User: The target is a Pseudomonas GNAT family acetyltransferase: MRSQCGSGLAREGGGSVTHELAGPPPSRASRVVAPPRPQLSRNAQAMTMEDLEQIVDSECSDLLVVRAAGGGSILGALTLIHFRIPTGIRAWIEDVVVDASARGQGVGKALIQAAIEKSQNLRARTLDLTSNPDREPAHRLYEGAGFSVRTTKVYRHIK

The starting minibinder is: DDDDDNVLELELIRKNKVPVVMSISPVGDGDDDDDDDIRVVFFNFFSLLKKKEKKANSKKEREKREKLLKDILDFFNSDEVRKLLKEINGDDQ

Predicted complex (target, then binder):
């Protein structure tokens, strides 16, 4: 049953990949030029319309946005990932961002509450997210919305 | 009636469908006294989604959807959002 979510992508963004390793290993030692820098941040490609359409077209993703009324600017966004596994439906919040000009207007709270309600509508057994330890305002938002810290480790495959 | 100054729109974006839009009142981040108002709005929103989904069949509706997608793309590609996403996803240096 591949039809709704694409079989290999159920964990896209849902793997809590915000734990960061120290920068990648140097690619070479024999060069005269400056040592290579990690390319991840320098190669962060601009999202294409095709990339966005894949998110919107996926049955495993819901993209939530907040904008000013009347078709105004986008003020914030949240991606809700949800997928079925043998133990039920799991949901993950990914990429919660709020424009700096819109902070303090309840945009983040609205996005998080909408994601919670959507996950309940989907009958997800769990709703999870990860957050870097340094993002304290986000932590207050999440804890105020009823999230609690887990002790589960996240492992990233290193190439 | 002066709520136009503070009205925000929450939109659920779906393939080939008219976005469902709901107005929300700003309540400030991190204030715990406002949770009940937020929950009431969102409960009604998703109940309405089950009943009101429309396909975007007209040229005008498709063009409105395409503009919305372009506005979302520009948001994600803005310098500020790209920086935030890099921080969230743990990219250093």
């Amino acid at each position: 049953m591949r039809s709704q979510c694409g079989s290999g992508l159920a964990r896209e963004g849902g793997g809590s990949v915000t734990h960061e390793l120290a920068g990648p290993p140097p690619s070479r030692a024999s060069r005269v030029v400056a040592p290579p820098r990690p390319q991840l941040s320098r190669n962060a490609q601009a999202m294409t319309m095709e990339d966005l359409e894949q998110i919107v077209d996926s049955e495993c993703s819901d993209l939530l946005v907040v904008r000013a009324a009347g078709g105004g600017s986008i003020l914030g966004a949240l991606t809700l990932i949800h997928f079925r596994i043998p133990t039920g439906i799991r949901a993950w919040i990914e990429d919660v961002v709020v424009d700096a000009s819109a902070r303090g207007q309840g945009v983040g709270k609205a996005l998080i509450q909408a994601a919670i309600e959507k996950s309940q509508n989907l009958r997800a057994r769990t709703l999870d997210l990860t957050s870097n330890p340094d993002r304290e305002p986000a932590h207050r938002l999440y804890e105020g919305a009823g999230f609690s810290v887990r002790t589960t480790k996240v492992y990233r495959h290193i190439k | 009636d002066d709520d136009d100054d503070n009205v925000l729109e929450l939109e659920l974006i779906r393939k080939n469908k008219v976005p469902v839009v709901m107005s929300i009142s700003p309540v400030g981040d991190g204030d715990d006294d406002d949770d009940d108002d937020i929950r009431v709005v969102f409960f009604n929103f998703f109940s309405l989604l089950k009943k009101k989904e429309k396909k975007a069949n007209s040229k005008k509706e498709r063009e409105k959807r395409e503009k919305l997608l372009k506005d979302i793309l520009d948001f994600f590609n803005s310098d500020e959002v790209r920086k935030l996403l890099k921080e969230i996803n743990g990219d250093d240096q």

Where do they meet?

Expert: The binder's strand pairs with target L63, V65 and R67. Its helix 1 lies along the target helix spanning K109 to K118, helix 2 covers a hydrophobic patch around target M47, L52 and I74, and helix 3 reaches target V97. All structures, and all verdicts on binding, are computed rather than measured.

User: What do E11L and D91L do?

Expert: On the strand, E11 forms a salt bridge with target R67; loop residue D91 has no steady partner. Predicted affinity increases, making this variant the parent for further swaps. L11 rests against R67, and the binder's tail gains backbone hydrogen bonds to target R156. Either swap could be responsible.

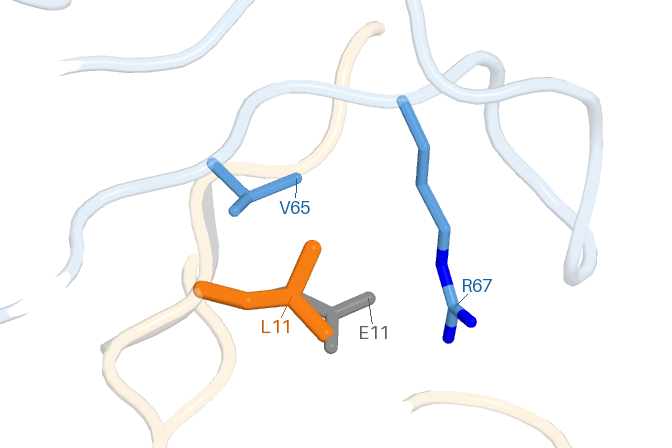
E11L beside target V65 and R67, with the old side chain gray, the new one orange and target residues blue. Only one of the repeated predictions is pictured each time, with dashes for its possible hydrogen bonds; some don't hold up in repeat predictions, and the text doesn't count them.

User: And L12I with K50F?

Expert: Strand residue L12 touches target D62 and L64, while K50 in helix 1 meets target N121. Predicted affinity holds steady, so the parent stays. I12 keeps only L64 and F50 grazes N121; extra packing by neighboring strand residues may compensate.

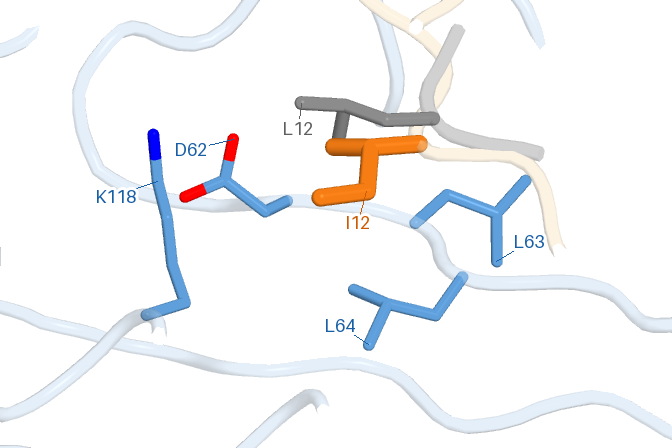
L12I near target D62 and L64.

User: What about V27M alone?

Expert: This loop valine touches target K109. The swap increases predicted affinity and is kept. Methionine also reaches target G106 and A110, so its length probably buries more surface.

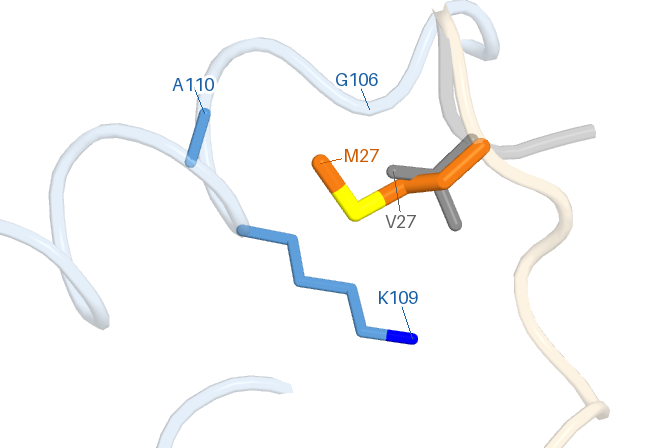
V27M with target G106, K109 and A110.

User: How do F76W and E87F fare?

Expert: F76 in helix 2 sits against target M47, L63 and A77; E87 in helix 3 pairs with target R135. Predicted affinity decreases. W76 trades A77 for target L52 and I55, and F87 replaces a salt bridge with packing. The larger ring may fit poorly, though its effect isn't isolated.

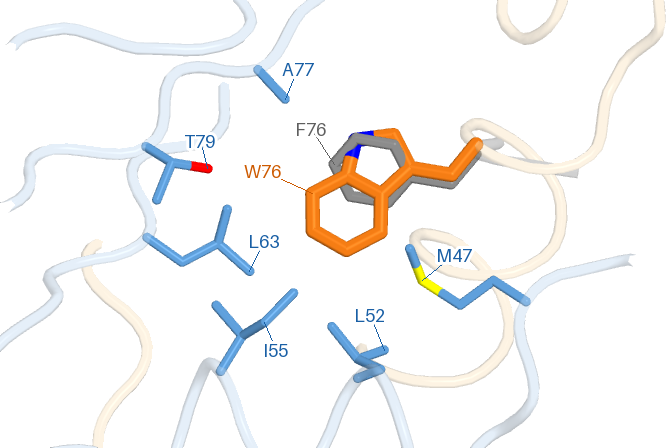
F76W among target M47, L52, I55, L63 and A77.

User: L8T and K86L?

Expert: Strand residue L8 leans on target V66, and K86 in helix 3 brushes target A44. The pair decreases predicted affinity. T8 makes only glancing contacts and L86 has no steady ones, suggesting that lost hydrophobic packing on V66 matters.

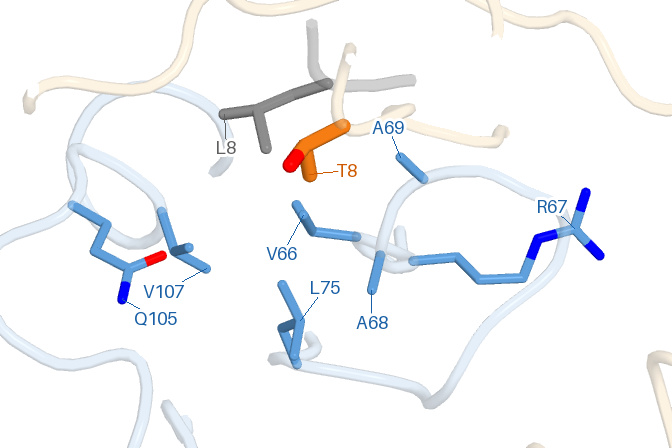
L8T near target V66 and L75.

User: What happens with V21E, M27Q and F75W?

Expert: Loop residue V21 grazes target R67, M27 touches target G106, K109 and A110, and F75 in helix 2 covers target I74 and V97. Predicted affinity is essentially unchanged, and the parent remains. E21 forms a salt bridge with R67 and W75 hydrogen-bonds to target I74 and D99, perhaps offsetting Q27's lost contacts.

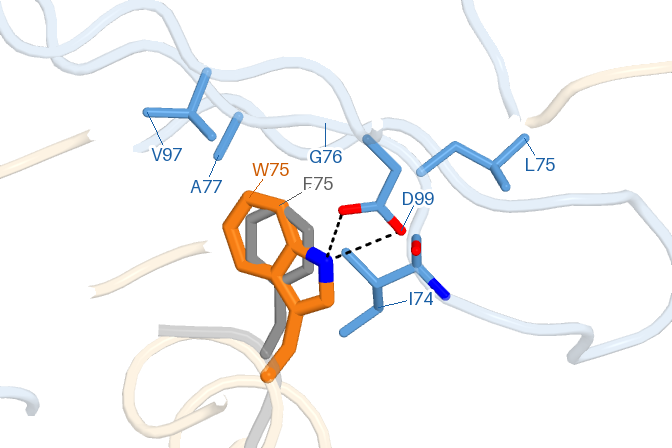
F75W beside target I74, V97 and D99.

User: And F46W with L48E?

Expert: In helix 1, F46 lies against target A114, E117, K118 and N121, while L48 has no steady partner. Here predicted affinity decreases. W46 retains only K118 and N121, and E48 stays unengaged. Tryptophan may be too bulky to settle there.

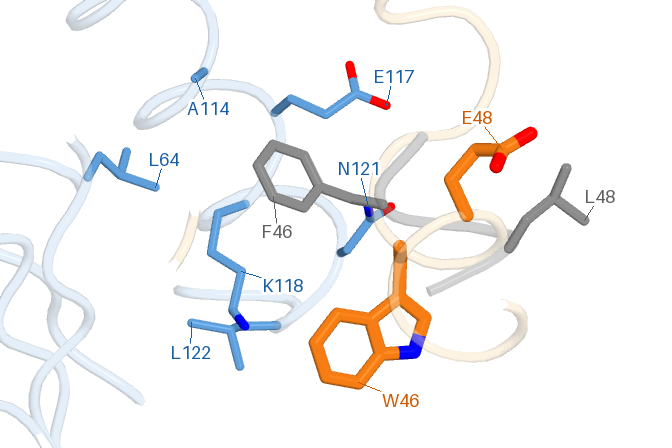
F46W and L48E, with target A114, E117, K118 and N121.

User: What about L11W and R65H?

Expert: L11 contacts target V65 and R67; R65 in helix 2 skims target V56 and D57. Predicted affinity decreases against the parent. W11 keeps the same partners and H65 disengages. Binder E9 loses its salt bridge to R67, possibly because tryptophan crowds it.

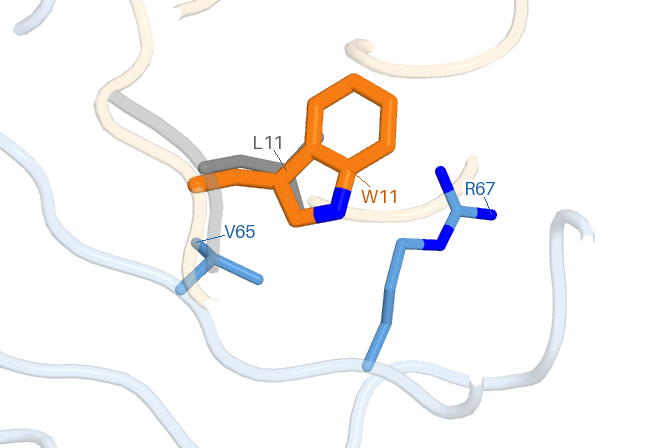
L11W over target V65 and R67.

User: E9N with L73F?

Expert: Strand residue E9 pairs with target R67 and hydrogen-bonds to target G70; L73 in helix 2 touches target M47, T48, M49 and L52. This variant's predicted affinity decreases. N9 preserves backbone pairing but loses the salt bridge and G70 bond, while F73 loses L52. Either loss could contribute.

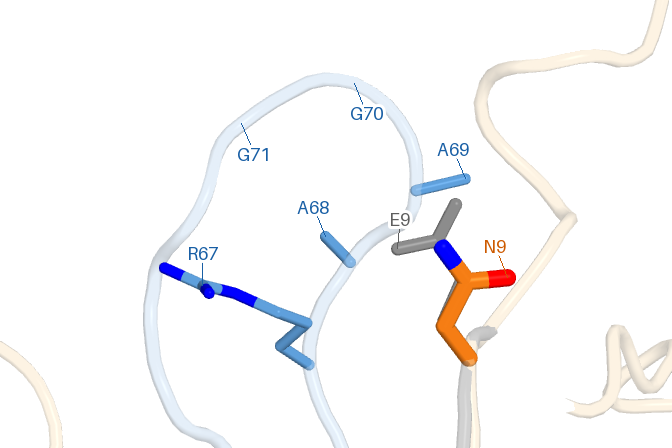
E9N near target R67, A69 and G70.

User: How about F46S, L69F and I72M?

Expert: F46 covers the target helix around A114. In helix 2, L69 touches target M49 and L52, and I72 target L52, V65 and I74. Predicted affinity stays level, so none is kept. The binder shifts: S46 hydrogen-bonds to target N121, F69 adds target E53 and V56, and M72 keeps its partners. These gains may balance the missing ring at 46.

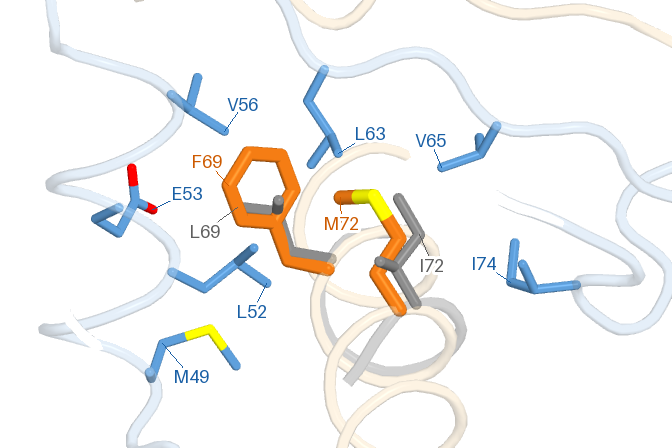
I72M and L69F among target M49, L52, V56 and I74.

User: D35S, L69I and E80K?

Expert: D35 in helix 1 pairs with target K109, L69 meets target M49 and L52, and E80 in helix 3 sits near the like-charged target D99. Together the swaps decrease predicted affinity. K80 gains a salt bridge with D99, S35 loses K109, and I69 keeps its partners. The lost charge pair or isoleucine's branching may outweigh the gain.

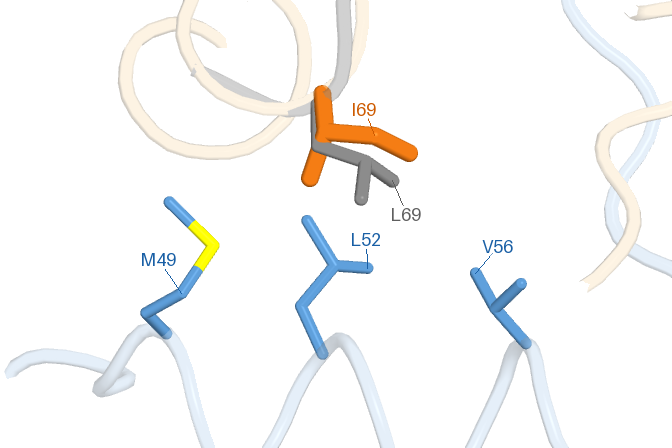
L69I beside target M49 and L52.

User: What do K54R and R65Y do?

Expert: Loop residue K54 has no lasting contact, and R65 only skims target V56 and D57. Predicted affinity is about the same, leaving the parent in place. R54 stays free and Y65 grazes V56, so both seem peripheral.

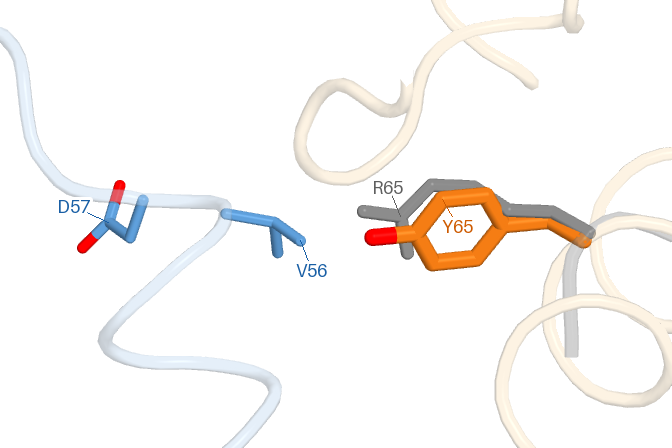
R65Y near target V56 and D57.

User: And L8I, F43K and E87R?

Expert: L8 touches target V66, F43 in helix 1 brushes target E117, and E87 pairs with target R135. Predicted affinity increases, and this becomes the parent. I8 adds target V107, K43 still only brushes E117, and R87 loses the salt bridge. Hydrophobic packing at 8 would fit both this result and threonine's, but no variant isolates it.

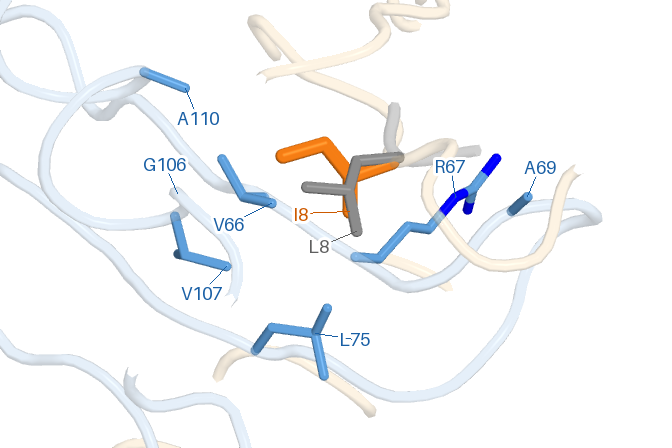
L8I with target V66 and V107.

User: R14A by itself?

Expert: This loop arginine sits near target K118, another positive charge. Replacing it decreases predicted affinity. A14 just grazes target V56. Removing repulsion should help, so the contacts don't explain this result.

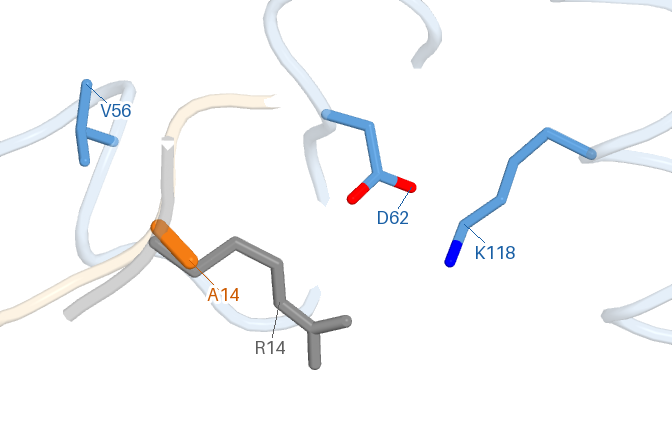
R14A near target V56, D62 and K118.

User: What about E9R and F75R?

Expert: E9 engages target R67, A69 and G70, while F75 covers target I74, L75, G76 and V97. Predicted affinity decreases sharply. R9 keeps only its backbone pairing. R75 holds I74 and forms a salt bridge with target D99, but gives up the other three. Positive charge beside R67 and lost aromatic packing are both plausible causes.

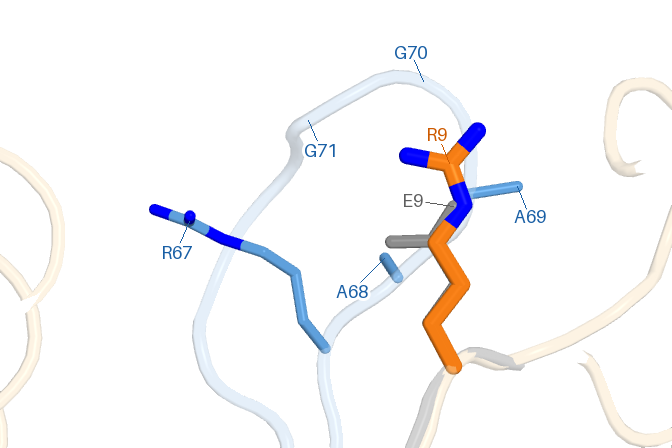
E9R beside target R67, A69 and G70.

User: K15V with R39P?

Expert: Loop residue K15 touches target D57, and R39 in helix 1 hydrogen-bonds to target Q113. The result is a decrease in predicted affinity. V15 adds target V56, but P39 loses Q113, and binder D35 loses its salt bridge to target K109. Proline may distort the helix.

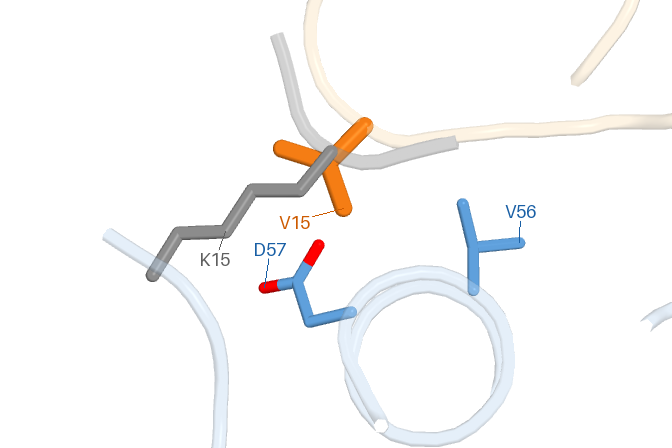
K15V next to target V56 and D57.

User: And V40K with F42V?

Expert: In helix 1, V40 has no steady partner, while F42 spans target A110, Q113, A114 and E117. Predicted affinity increases, and both swaps are kept. K40 stays free, V42 retains all but A110, and binder I13 gains backbone pairing and packing with target L63. A smaller side chain may let the binder settle, though that pairing also appears in variants predicted to bind more weakly.

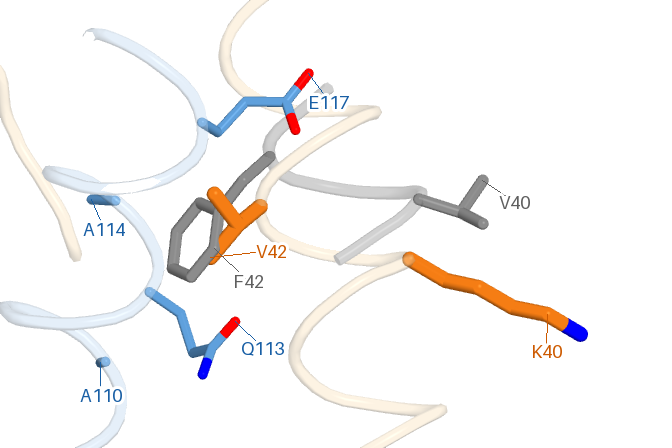
F42V and V40K, with target A110, Q113, A114 and E117.

User: Which design is best overall?

Expert: That last variant, whose predicted affinity is far above the start's and whose interface is confidently modelled. It carries L8I, E11L, V27M, V40K, F42V, F43K, E87R and D91L.

Its sequence is: DDDDDNVIELLLIRKNKVPVVMSISPMGDGDDDDDDDIRKVVKNFFSLLKKKEKKANSKKEREKREKLLKDILDFFNSDEVRKLLKRINGLDQ

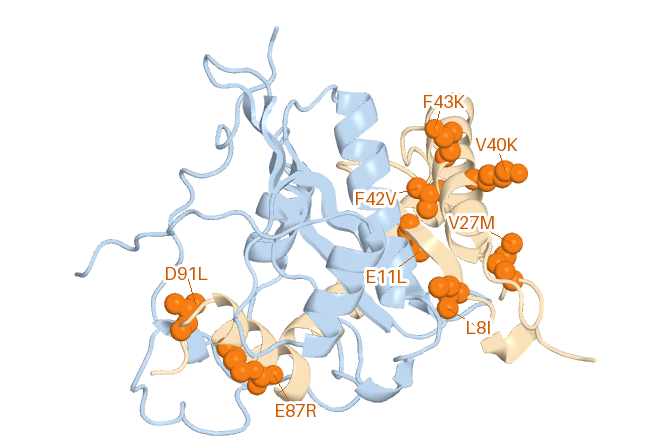
The final complex, with the target pale blue, the binder pale orange and side chains that differ from the start as orange spheres.

User: What does this target want from a binder?

Expert: The predictions favor a strand paired with target L63 to R67, with hydrophobic side chains at binder 8, 11 and 13, and glutamate at 9 for R67. Binder L69, I72, L73, F75 and F76 cover the hydrophobic patch, while L84 and L85 cover target V97. Along the target helix, they favor binder V42 and F46 for packing, with D35 and K43 opposite target K109 and E117. Single swaps support arginine at binder 14 and methionine at 27, although M27's contacts fade in the final model.

They disfavor variants with threonine at binder 8, asparagine or arginine at 9, arginine at 75, tryptophan at 11, 46 or 76, or proline in helix 1. Each of these comes with another swap, so the individual warnings remain inferences.